Scientist: The target is a VOC family protein from Arthrobacter.

Target sequence: MPAAPDRFPAGSPCWADLTSSDPARAREFYAGLLGWDTVDLGRASGHYLHFRHNGDVVAGMMQNSPETTFPDFWTVYLASDDAGATAGSAAAAGGQVLLDPARALDQGTVAVLGDPTGAAIGVWQPDTLRGFARIDETRAPVWYELMTNNYPAALEFYRNVFGWETAVLSDTSEFRYSTLQSNGRPVAGVMDAAEGLPEDIPSHWEIYFGHADIDAAAEQAEQLGGSVLSVPEDSDYGRMVQLADPTGAAFWLMAAPEA

Starting nanobody, numbered sequentially: QVQLQESGGGLVQAGGSLRLSCAASGTIYRNDLMGWYRQAPGKERELVAGIWISGSTKYADSVKGRFTISRDNAKNTVYLQMNSLKPEDTAVYYCAVRRRPHFGIPKPKIYWGQGTQVTVSS

The predicted pose of the binder on its target:
């Protein structure tokens, strides 16, 4: 899989950040599990943090509101050349603008949208921060997946608003799945989750990070105060497990098959 | 690696009640659906009722209002209370744990119990 591009194609996943009720605890957890260190961007950013792997930025983190009733979560961001135009297109396509386009210091312009199936998705118009500096390797982002309760409506939205070109990976009665194609390679997924999610869990995006040893990572996550949300198991793309950090933000780990 | 032990089936008159229970050995995860499927002669298995660790439930339309699923998380045990039974409810009832499908695993693993017969006489 290629290293991070100089510029992410429009519509492609390009950034992710954690909204955490306990950033200090999260820093310890991700440092132990993924070897990430942090840089605090300072008071003007509200103490937004960059997670880094070997000095390269791989994700962000911010404080969850103390008044929130929402659990802690990871947000995926899709690249845009014009966040304002993307937000306008989303509103016209039956989505919602949850956070109007706004400058994030000198790093870029951020927006947050609700797609018509209720999933929140970030929009990132880069300036000095192009997005991930490291992808598709151990201890870095490797996959991004929408769990949707309305698969056709979701596909239509991302095609119309973000210009997605999609390929059907599976179209059986038990499993519908399409991928976003970028330069002939899959870079994100959409899964029909209408049967697989409880009715009280809305459509949402999930993020995958690379790890060399899934079983050891699952044990270590529990020792660090997190939890294991799914059975560690083999897939066509490597071994996987879903975990939660100590305040409940869910994410996946995925490994390539060991030689 | 999940083993399921069911109990509680039998013969009952229409309008009667039965209570099924199922204990799981092994780990049940937050994303897993635990509950019952049923299979009448000549028909495919269908989901009857399921419950997640969160307490969220799912019911087949044909049993809503008559069946109630509940869960004891400390014991990894689920219970199906079946009230107002009809002859159409006659089937083998299978306890099951269904893993969630995800990227790279398109068919979810389902762990099945051995089944218990429920017969509702008219």
């Amino acid at each position: 899989m290629p290293a991070a591009p100089d510029r992410f194609p429009a519509g492609s996943p390009c950034w992710a950040d954690l909204t955490s009720s306990d950033p200090a605890r999260a820093r310890e957890f991700y440092a132990g599990l993924l070897g990430w260190d942090t840089v605090d961007l300072g008071r003007a950013s509200g103490h937004y943090l960059h997670f880094r792997h070997n000095g390269d930025v791989v994700a962000g983190m911010m404080q969850n509101s103390p008044e929130t009733t929402f659990p802690d979560f990871w947000t995926v961001y899709l690249a845009s050349d014009d966040a304002g135009a993307t937000a306008g297109s989303a509103a016209a396509a039956g989505g919602q603008v949850l956070l109007d386009p706004a400058r994030a210091l000198d790093q870029g312009t951020v927006a947050v949208l609700g797609d018509p199936t209720g999933a929140a998705i970030g929009v990132w118009q880069p300036d000095t921060l192009r997005g991930f500096a490291r992808i598709d390797e151990t201890r870095a982002p490797v996959w991004y997946e929408l769990m949707t309760n309305n698969y056709p409506a979701a596909l239509e939205f991302y095609r119309n608003v973000f210009g997605w070109e999609t390929a059907v990976l599976s179209d059986t009665s038990e499993f519908r799945y399409s991928t976003l194609q970028s330069n002939g390679r899959p870079v994100a997924g959409v899964m029909d989750a209408a049967e697989g999610l409880p009715e009280d869990i809305p459509s949402h995006w999930e993020i995958y990070f690379g790890h060399a040893d899934i079983d050891a990572a699952a044990e270590q996550a529990e020792q660090l105060g997190g939890s294991v949300l799914s059975v560690p198991e083999d897939s066509d793309y490597g071994r996987m497990v879903q975990l939660a950090d100590p305040t409940g933000a869910a994410f996946w780990l995925m490994a390539a098959p060991e030689a | 690696q999940v083993q399921l032990q069911e109990s509680g089936g039998g013969l009952v008159q229409a309008g009667g009640s039965l209570r099924l229970s199922c204990a799981a050995s092994g780990t049940i995860y937050r994303n897993d659906l635990m509950g019952w499927y049923r299979q009448a002669p000549g028909k495919e298995r269908e989901l009857v009722a399921g419950i997640w660790i969160s307490g969220s439930t799912k019911y087949a339309d044909s049993v809503k209002g008559r069946f109630t699923i509940s869960r004891d998380n400390a014991k990894n045990t689920v219970y199906l209370q079946m009230n107002s039974l009809k002859p159409e409810d006659t089937a083998v009832y299978y306890c099951a744990v269904r893993r969630r499908p995800h990227f790279g695993i398109p068919k979810p693993k389902i762990y099945w119990g051995q089944g218990t017969q429920v017969t509702v006489s008219s």

The structures and binding effects here are all computed, and only experiments could confirm them.

What does G104N do in the binder's CDR3, where Gly104 makes a backbone hydrogen bond with the target's Asp236?

Colleague: The variant is predicted to bind much more weakly, with no reliable placement on the target. That backbone pairing may need glycine's small size or unusual backbone angles.

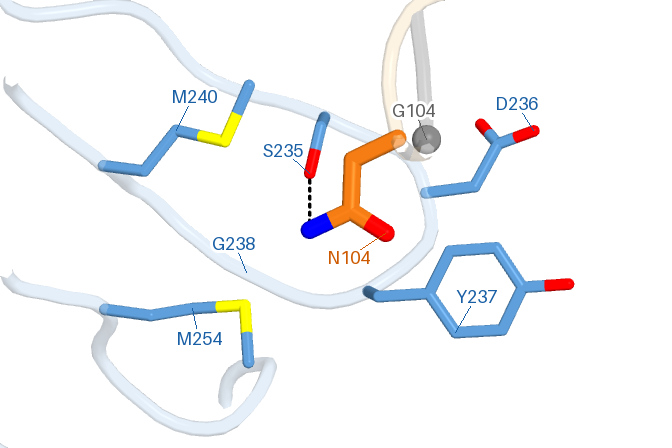
G104N near the target's Asp236 and Tyr237, with the old side chain gray, the new one orange and target residues blue. These views use one predicted model apiece and draw its polar contacts as dashes; the text goes by what most predictions agree on, which may be fewer bonds.

Scientist: What about W52Y with R100V? Trp52 in CDR2 lies against the target's Leu197 and Pro198, while Arg100 in CDR3 touches its Met147 and forms a salt bridge with Glu206.

Colleague: Predicted binding is about the same, so the starting design stays. Tyr52 keeps only Pro198, and Val100 trades the arginine's contacts for the target's Gly196. New contacts from the binder's Lys58 and Pro108 may offset the losses.

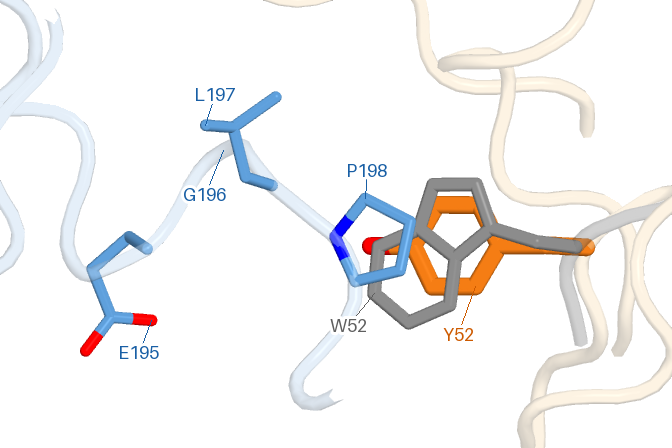
W52Y beside the target's Leu197 and Pro198.

Scientist: Next come N31T and F103Y. Asn31 in CDR1 hydrogen-bonds to the target's Gln242. Phe103 in CDR3 sits among its Trp143, Tyr177, Tyr237, Met240 and Met254, with a backbone bond to Glu145.

Colleague: The pair outperforms the start in silico and becomes the running best. Thr31 rests on the target's Leu197, and Tyr103 keeps the three aromatic neighbors and adds Leu169. The binder's Ser54 also gains a hydrogen bond to the target's Asp200. Tyrosine plausibly suits this aromatic pocket, but neither change can take sole credit.

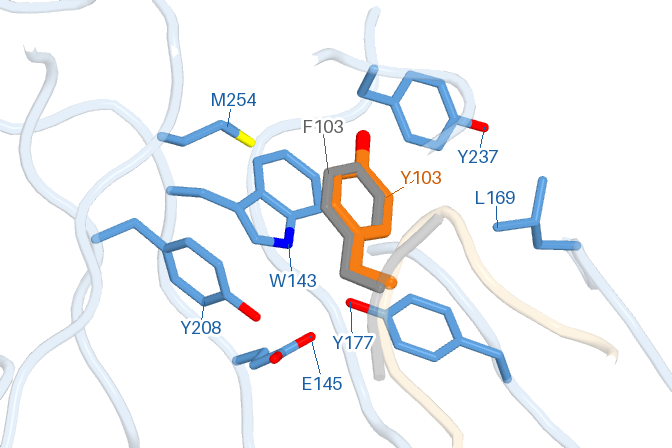
F103Y among the target's Trp143, Tyr177 and Tyr237.

Scientist: Suppose Y103W goes into that pocket along with R99K, where CDR3's Arg99 leans on the target's Val231.

Colleague: That step is computed to be neutral and isn't kept. Trp103 additionally reaches the target's Tyr208 and Met240, while Lys99 only grazes Val231. The pocket seems to accept a larger ring, though a gain and a loss could be cancelling.

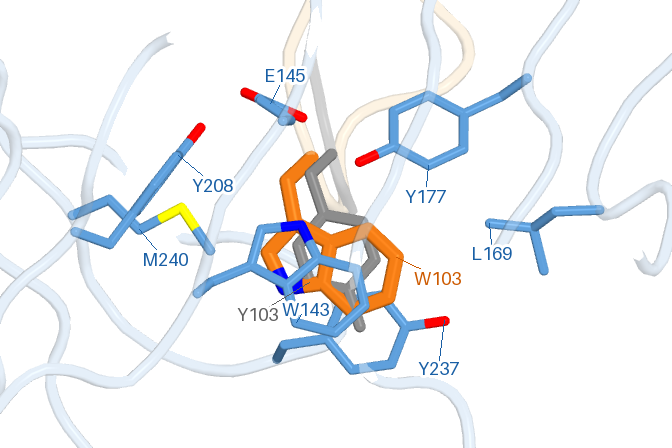
Y103W with the target's Trp143, Tyr208 and Met240.

Scientist: How do R100K and P101L fare? Arg100 now touches the target's Leu197 as well as Glu206, and its neighbor Pro101 meets the target's Phe175 and Gly196.

Colleague: They are computed to be unfavorable. Lys100 preserves both contacts, salt bridge included, while Leu101 keeps only Phe175. Losing proline may loosen the loop, though the effects aren't separated.

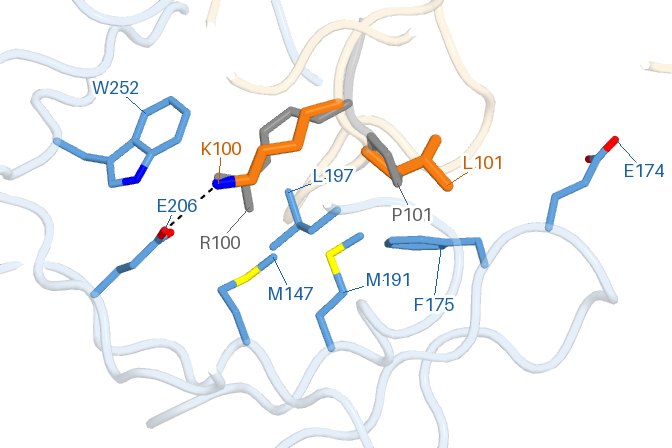
R100K and P101L near the target's Phe175, Leu197 and Glu206.

Scientist: And R30K with K58H? Arg30 in CDR1 touches the target's Ile201, and Lys58 in CDR2 holds its Glu195 by a salt bridge and a hydrogen bond to the backbone.

Colleague: This version underperforms in silico. Lys30 just brushes the target's Pro198, and His58 hardly reaches Glu195. Histidine is shorter and mostly uncharged, so the lost salt bridge is a plausible cost.

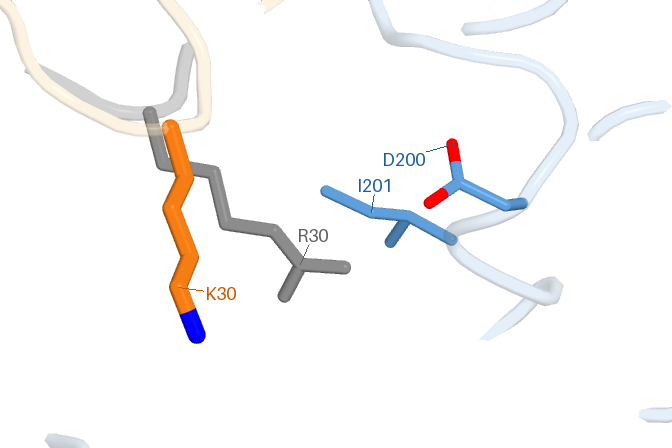
R30K beside the target's Asp200 and Ile201.

Scientist: Take P101G and Y103P together, replacing the proline on the target's Phe175 and the tyrosine in its aromatic pocket.

Colleague: Binding is predicted to weaken. Gly101 makes little contact, and Pro103 retains only the target's Tyr177 and Tyr237. Both changes remove nonpolar surface, probably leaving the site underfilled.

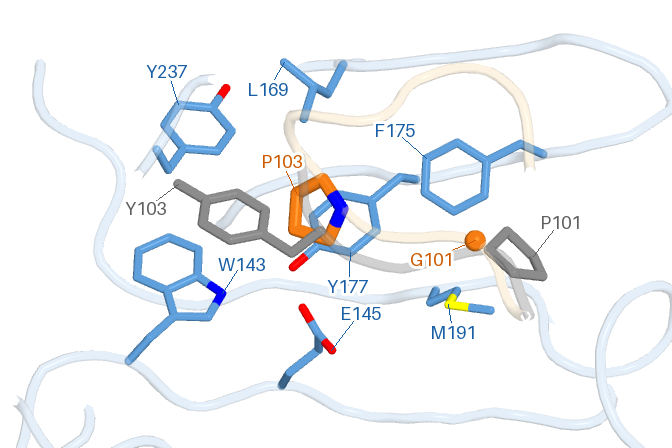
P101G and Y103P near the target's Phe175, Tyr177 and Tyr237.

Scientist: Tyr29 in CDR1 lies along the target's loop from Val228 to Val231. What happens with Y29M?

Colleague: It is computed to be unfavorable. Met29 touches only Ser230, and the binder's Arg99 loses Val231. A flexible chain apparently covers this stretch less well than a flat ring.

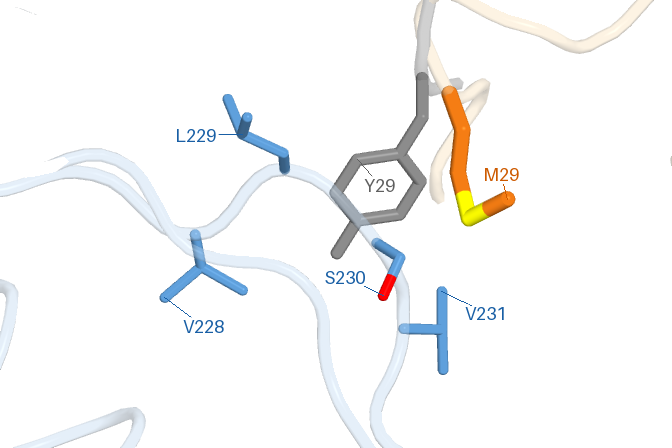
Y29M along the target's Val228 to Val231.

Scientist: What of S54Y in CDR2, where the serine hydrogen-bonds to the target's Asp200?

Colleague: It underperforms by a wide margin in silico. Tyr54 finds no lasting contact, and CDR1 trades the target's Leu197 for Leu229. The ring may be too bulky to place its hydroxyl where serine's was.

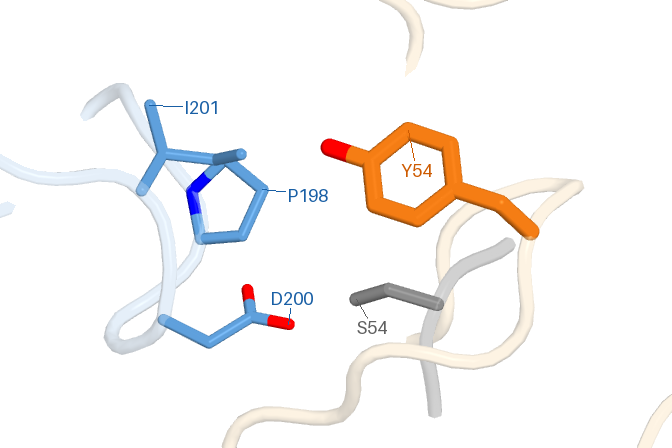
S54Y near the target's Pro198, Asp200 and Ile201.

Scientist: Then there's R30G with P106K. Arg30 is still on the target's Ile201, and Pro106 in CDR3 touches its Phe175.

Colleague: This design is predicted to bind more tightly and becomes the running best. Gly30 and Thr31 both pair their backbones with the target's Leu229, and the Thr31 side chain adds another hydrogen bond there. Lys106 lies across the target's Leu169 and Phe175. Glycine may help CDR1 settle against the loop, although the lysine could contribute too.

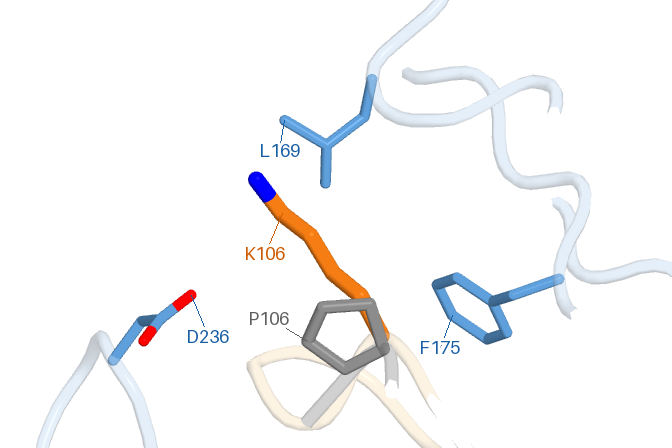
P106K with the target's Leu169, Phe175 and Asp236.

Scientist: With Thr31 bonded twice to the target's Leu229, what does T31I do?

Colleague: It is computed to be strongly unfavorable, and no dependable binding arrangement emerges. Isoleucine puts hydrocarbon where the hydroxyl was, which suggests this spot needs a small hydrogen-bonding side chain.

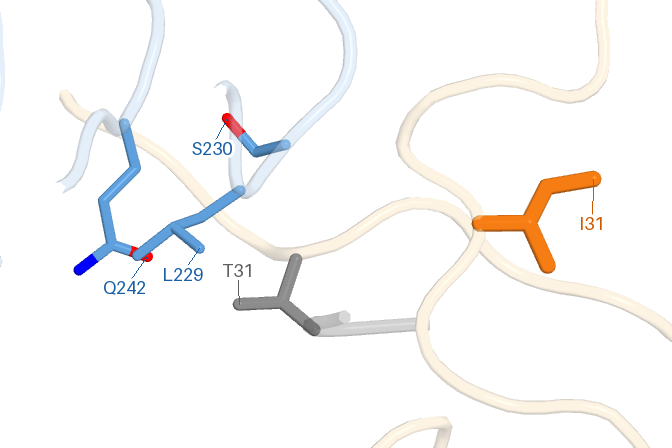
T31I, laid onto the earlier design's pose, near the target's Leu229, Ser230 and Gln242.

Scientist: And R99E, at the arginine resting on the target's Val231?

Colleague: Predicted binding is far weaker, and the pose becomes uncertain. Lysine was tolerated here in a paired step, so charge is the likely issue. Glutamate could be repelled by the target's nearby Glu233.

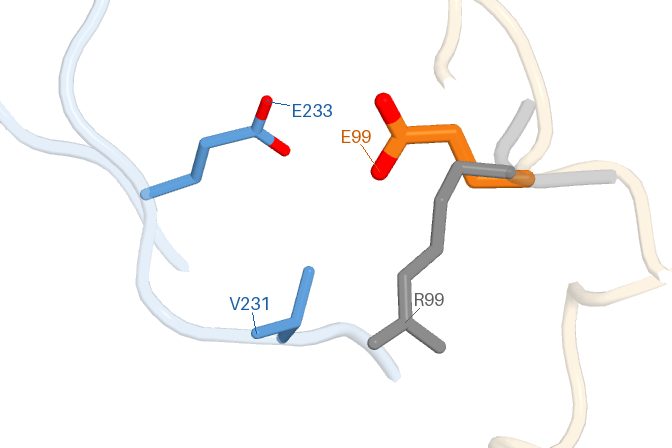
R99E beside the target's Val231 and Glu233.

Scientist: Consider Y29W with K106Y. Tyr29 now spans the target's Val228 to Pro232, and Lys106 touches its Leu169 and Phe175.

Colleague: The combination underperforms badly in silico. Trp29 keeps the same neighbors, and Tyr106 even adds the target's Ser170 and a hydrogen bond to Tyr237. The binder's Tyr103 loses its backbone bond to the target's Glu145, but the contacts don't readily explain so large a drop.

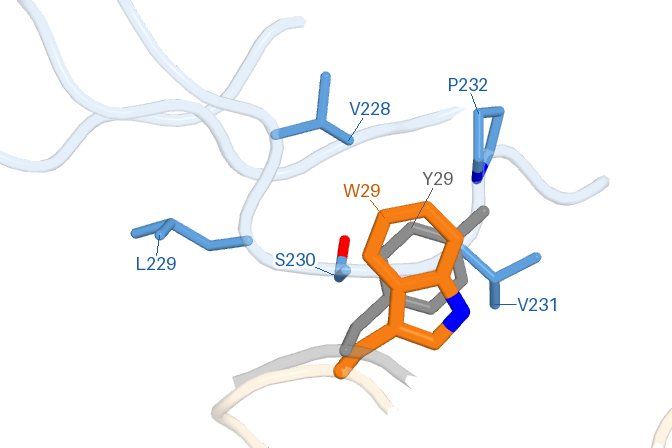
Y29W along the target's Val228 to Pro232.

Scientist: How about W52L alone, at the tryptophan against the target's Leu197 and Pro198?

Colleague: It is computed to be favorable and joins the running best. Leu52 touches only Pro198, but the binder's Thr57 and Tyr59 gain backbone hydrogen bonds to the target's Glu199, and framework Tyr37 bonds to its Glu195. Leucine, more compact than either aromatic tried here, may let this loop draw closer.

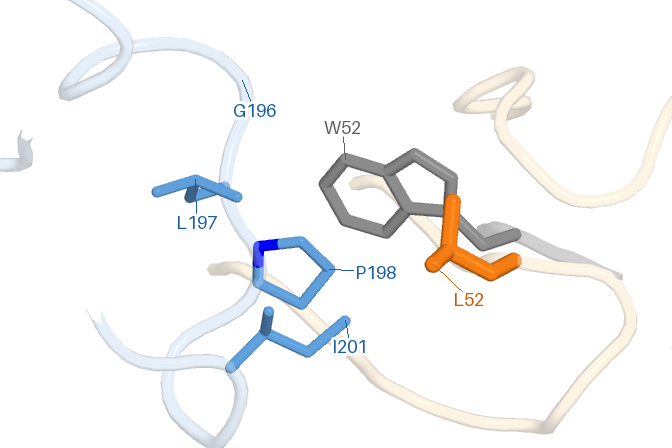
W52L near the target's Leu197, Pro198 and Ile201.

Scientist: What about S56G and K107R? Ser56 in CDR2 touches the target's Pro198 and hydrogen-bonds to Asp200, while Lys107 in CDR3 rests on its Glu174.

Colleague: In silico they perform about level with the running best, which stays. Gly56 nearly loses both contacts, while Arg107 forms a salt bridge with Glu174. The two may balance out.

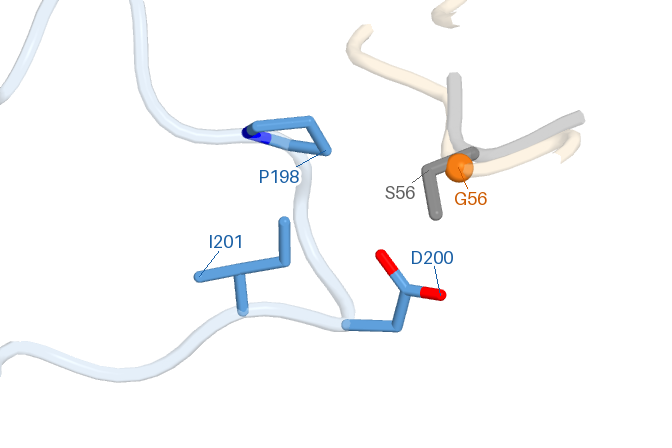
S56G beside the target's Pro198 and Asp200.

Scientist: And P101Y with Y103M? Pro101 now touches the target's Phe175 and Met191, and Tyr103 fills the pocket with backbone bonds to its Glu145 and Tyr208.

Colleague: That variant is predicted to bind far more weakly. Tyr101 keeps its neighbors and adds a bond to the target's Asp192 backbone, but Met103 loses Tyr208. The binder's His102 and Lys106 also lose polar links to the target's Glu233 and Asp236. Either change might be distorting CDR3.

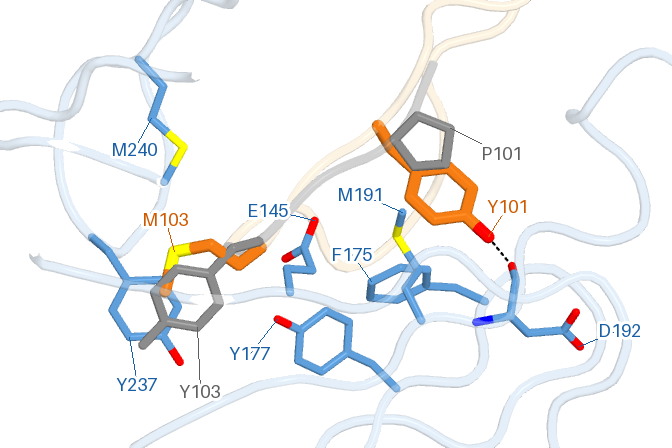
P101Y and Y103M among the target's Phe175, Tyr177, Met191 and Tyr237.

Scientist: What does G104V do, with Gly104 still paired to the backbone of the target's Asp236?

Colleague: It is computed to be highly unfavorable, with no trustworthy pose. Asparagine fared similarly, so this position probably has little room for a side chain, polar or not.

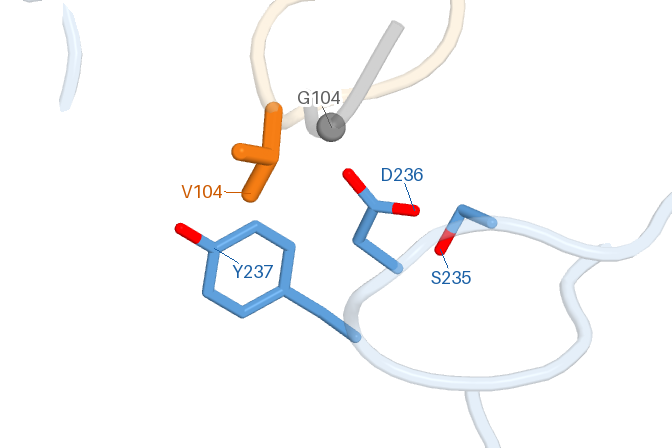
G104V near the target's Ser235, Asp236 and Tyr237.

Scientist: Which design comes out best overall?

Colleague: The one carrying R30G, N31T, W52L, F103Y and P106K. It is predicted to bind far more tightly than the start, with a confidently modelled interface.

Its sequence is: QVQLQESGGGLVQAGGSLRLSCAASGTIYGTDLMGWYRQAPGKERELVAGILISGSTKYADSVKGRFTISRDNAKNTVYLQMNSLKPEDTAVYYCAVRRRPHYGIKKPKIYWGQGTQVTVSS

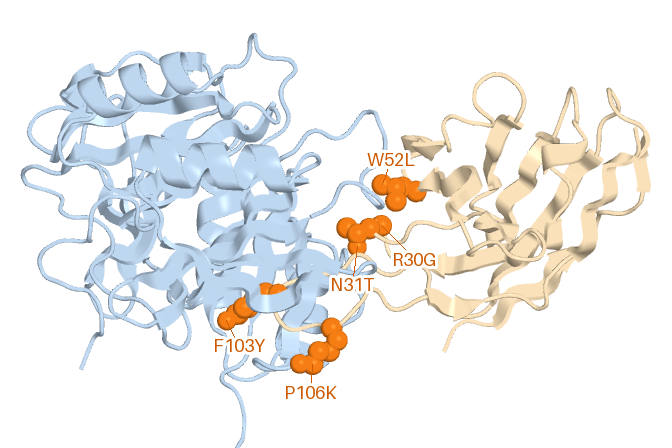
The whole final complex, with the target pale blue, the binder pale orange and side chains that differ from the start as orange spheres.

Scientist: So what does this target want from a binder?

Colleague: In CDR3, the predictions favor an aromatic ring at 103 for the pocket around the target's Trp143, Tyr177 and Tyr237, and glycine at 104 against its Asp236. They also lean toward proline at 101, though it was only changed in pairs.

In CDR1, they favor Tyr29, Gly30 and Thr31 along the target's loop around Leu229. In CDR2, they favor compact Leu52 on the target's Pro198 and a small polar residue at 54.

The site is acidic, and the best design keeps positive side chains at 58, 99, 100 and 106, although the salt bridge from 100 to the target's Glu206 may be dispensable. The predictions argue against side chains at 104, a negative charge at 99, a hydrophobic residue at 31, a bulky ring at 54 and methionine at 29.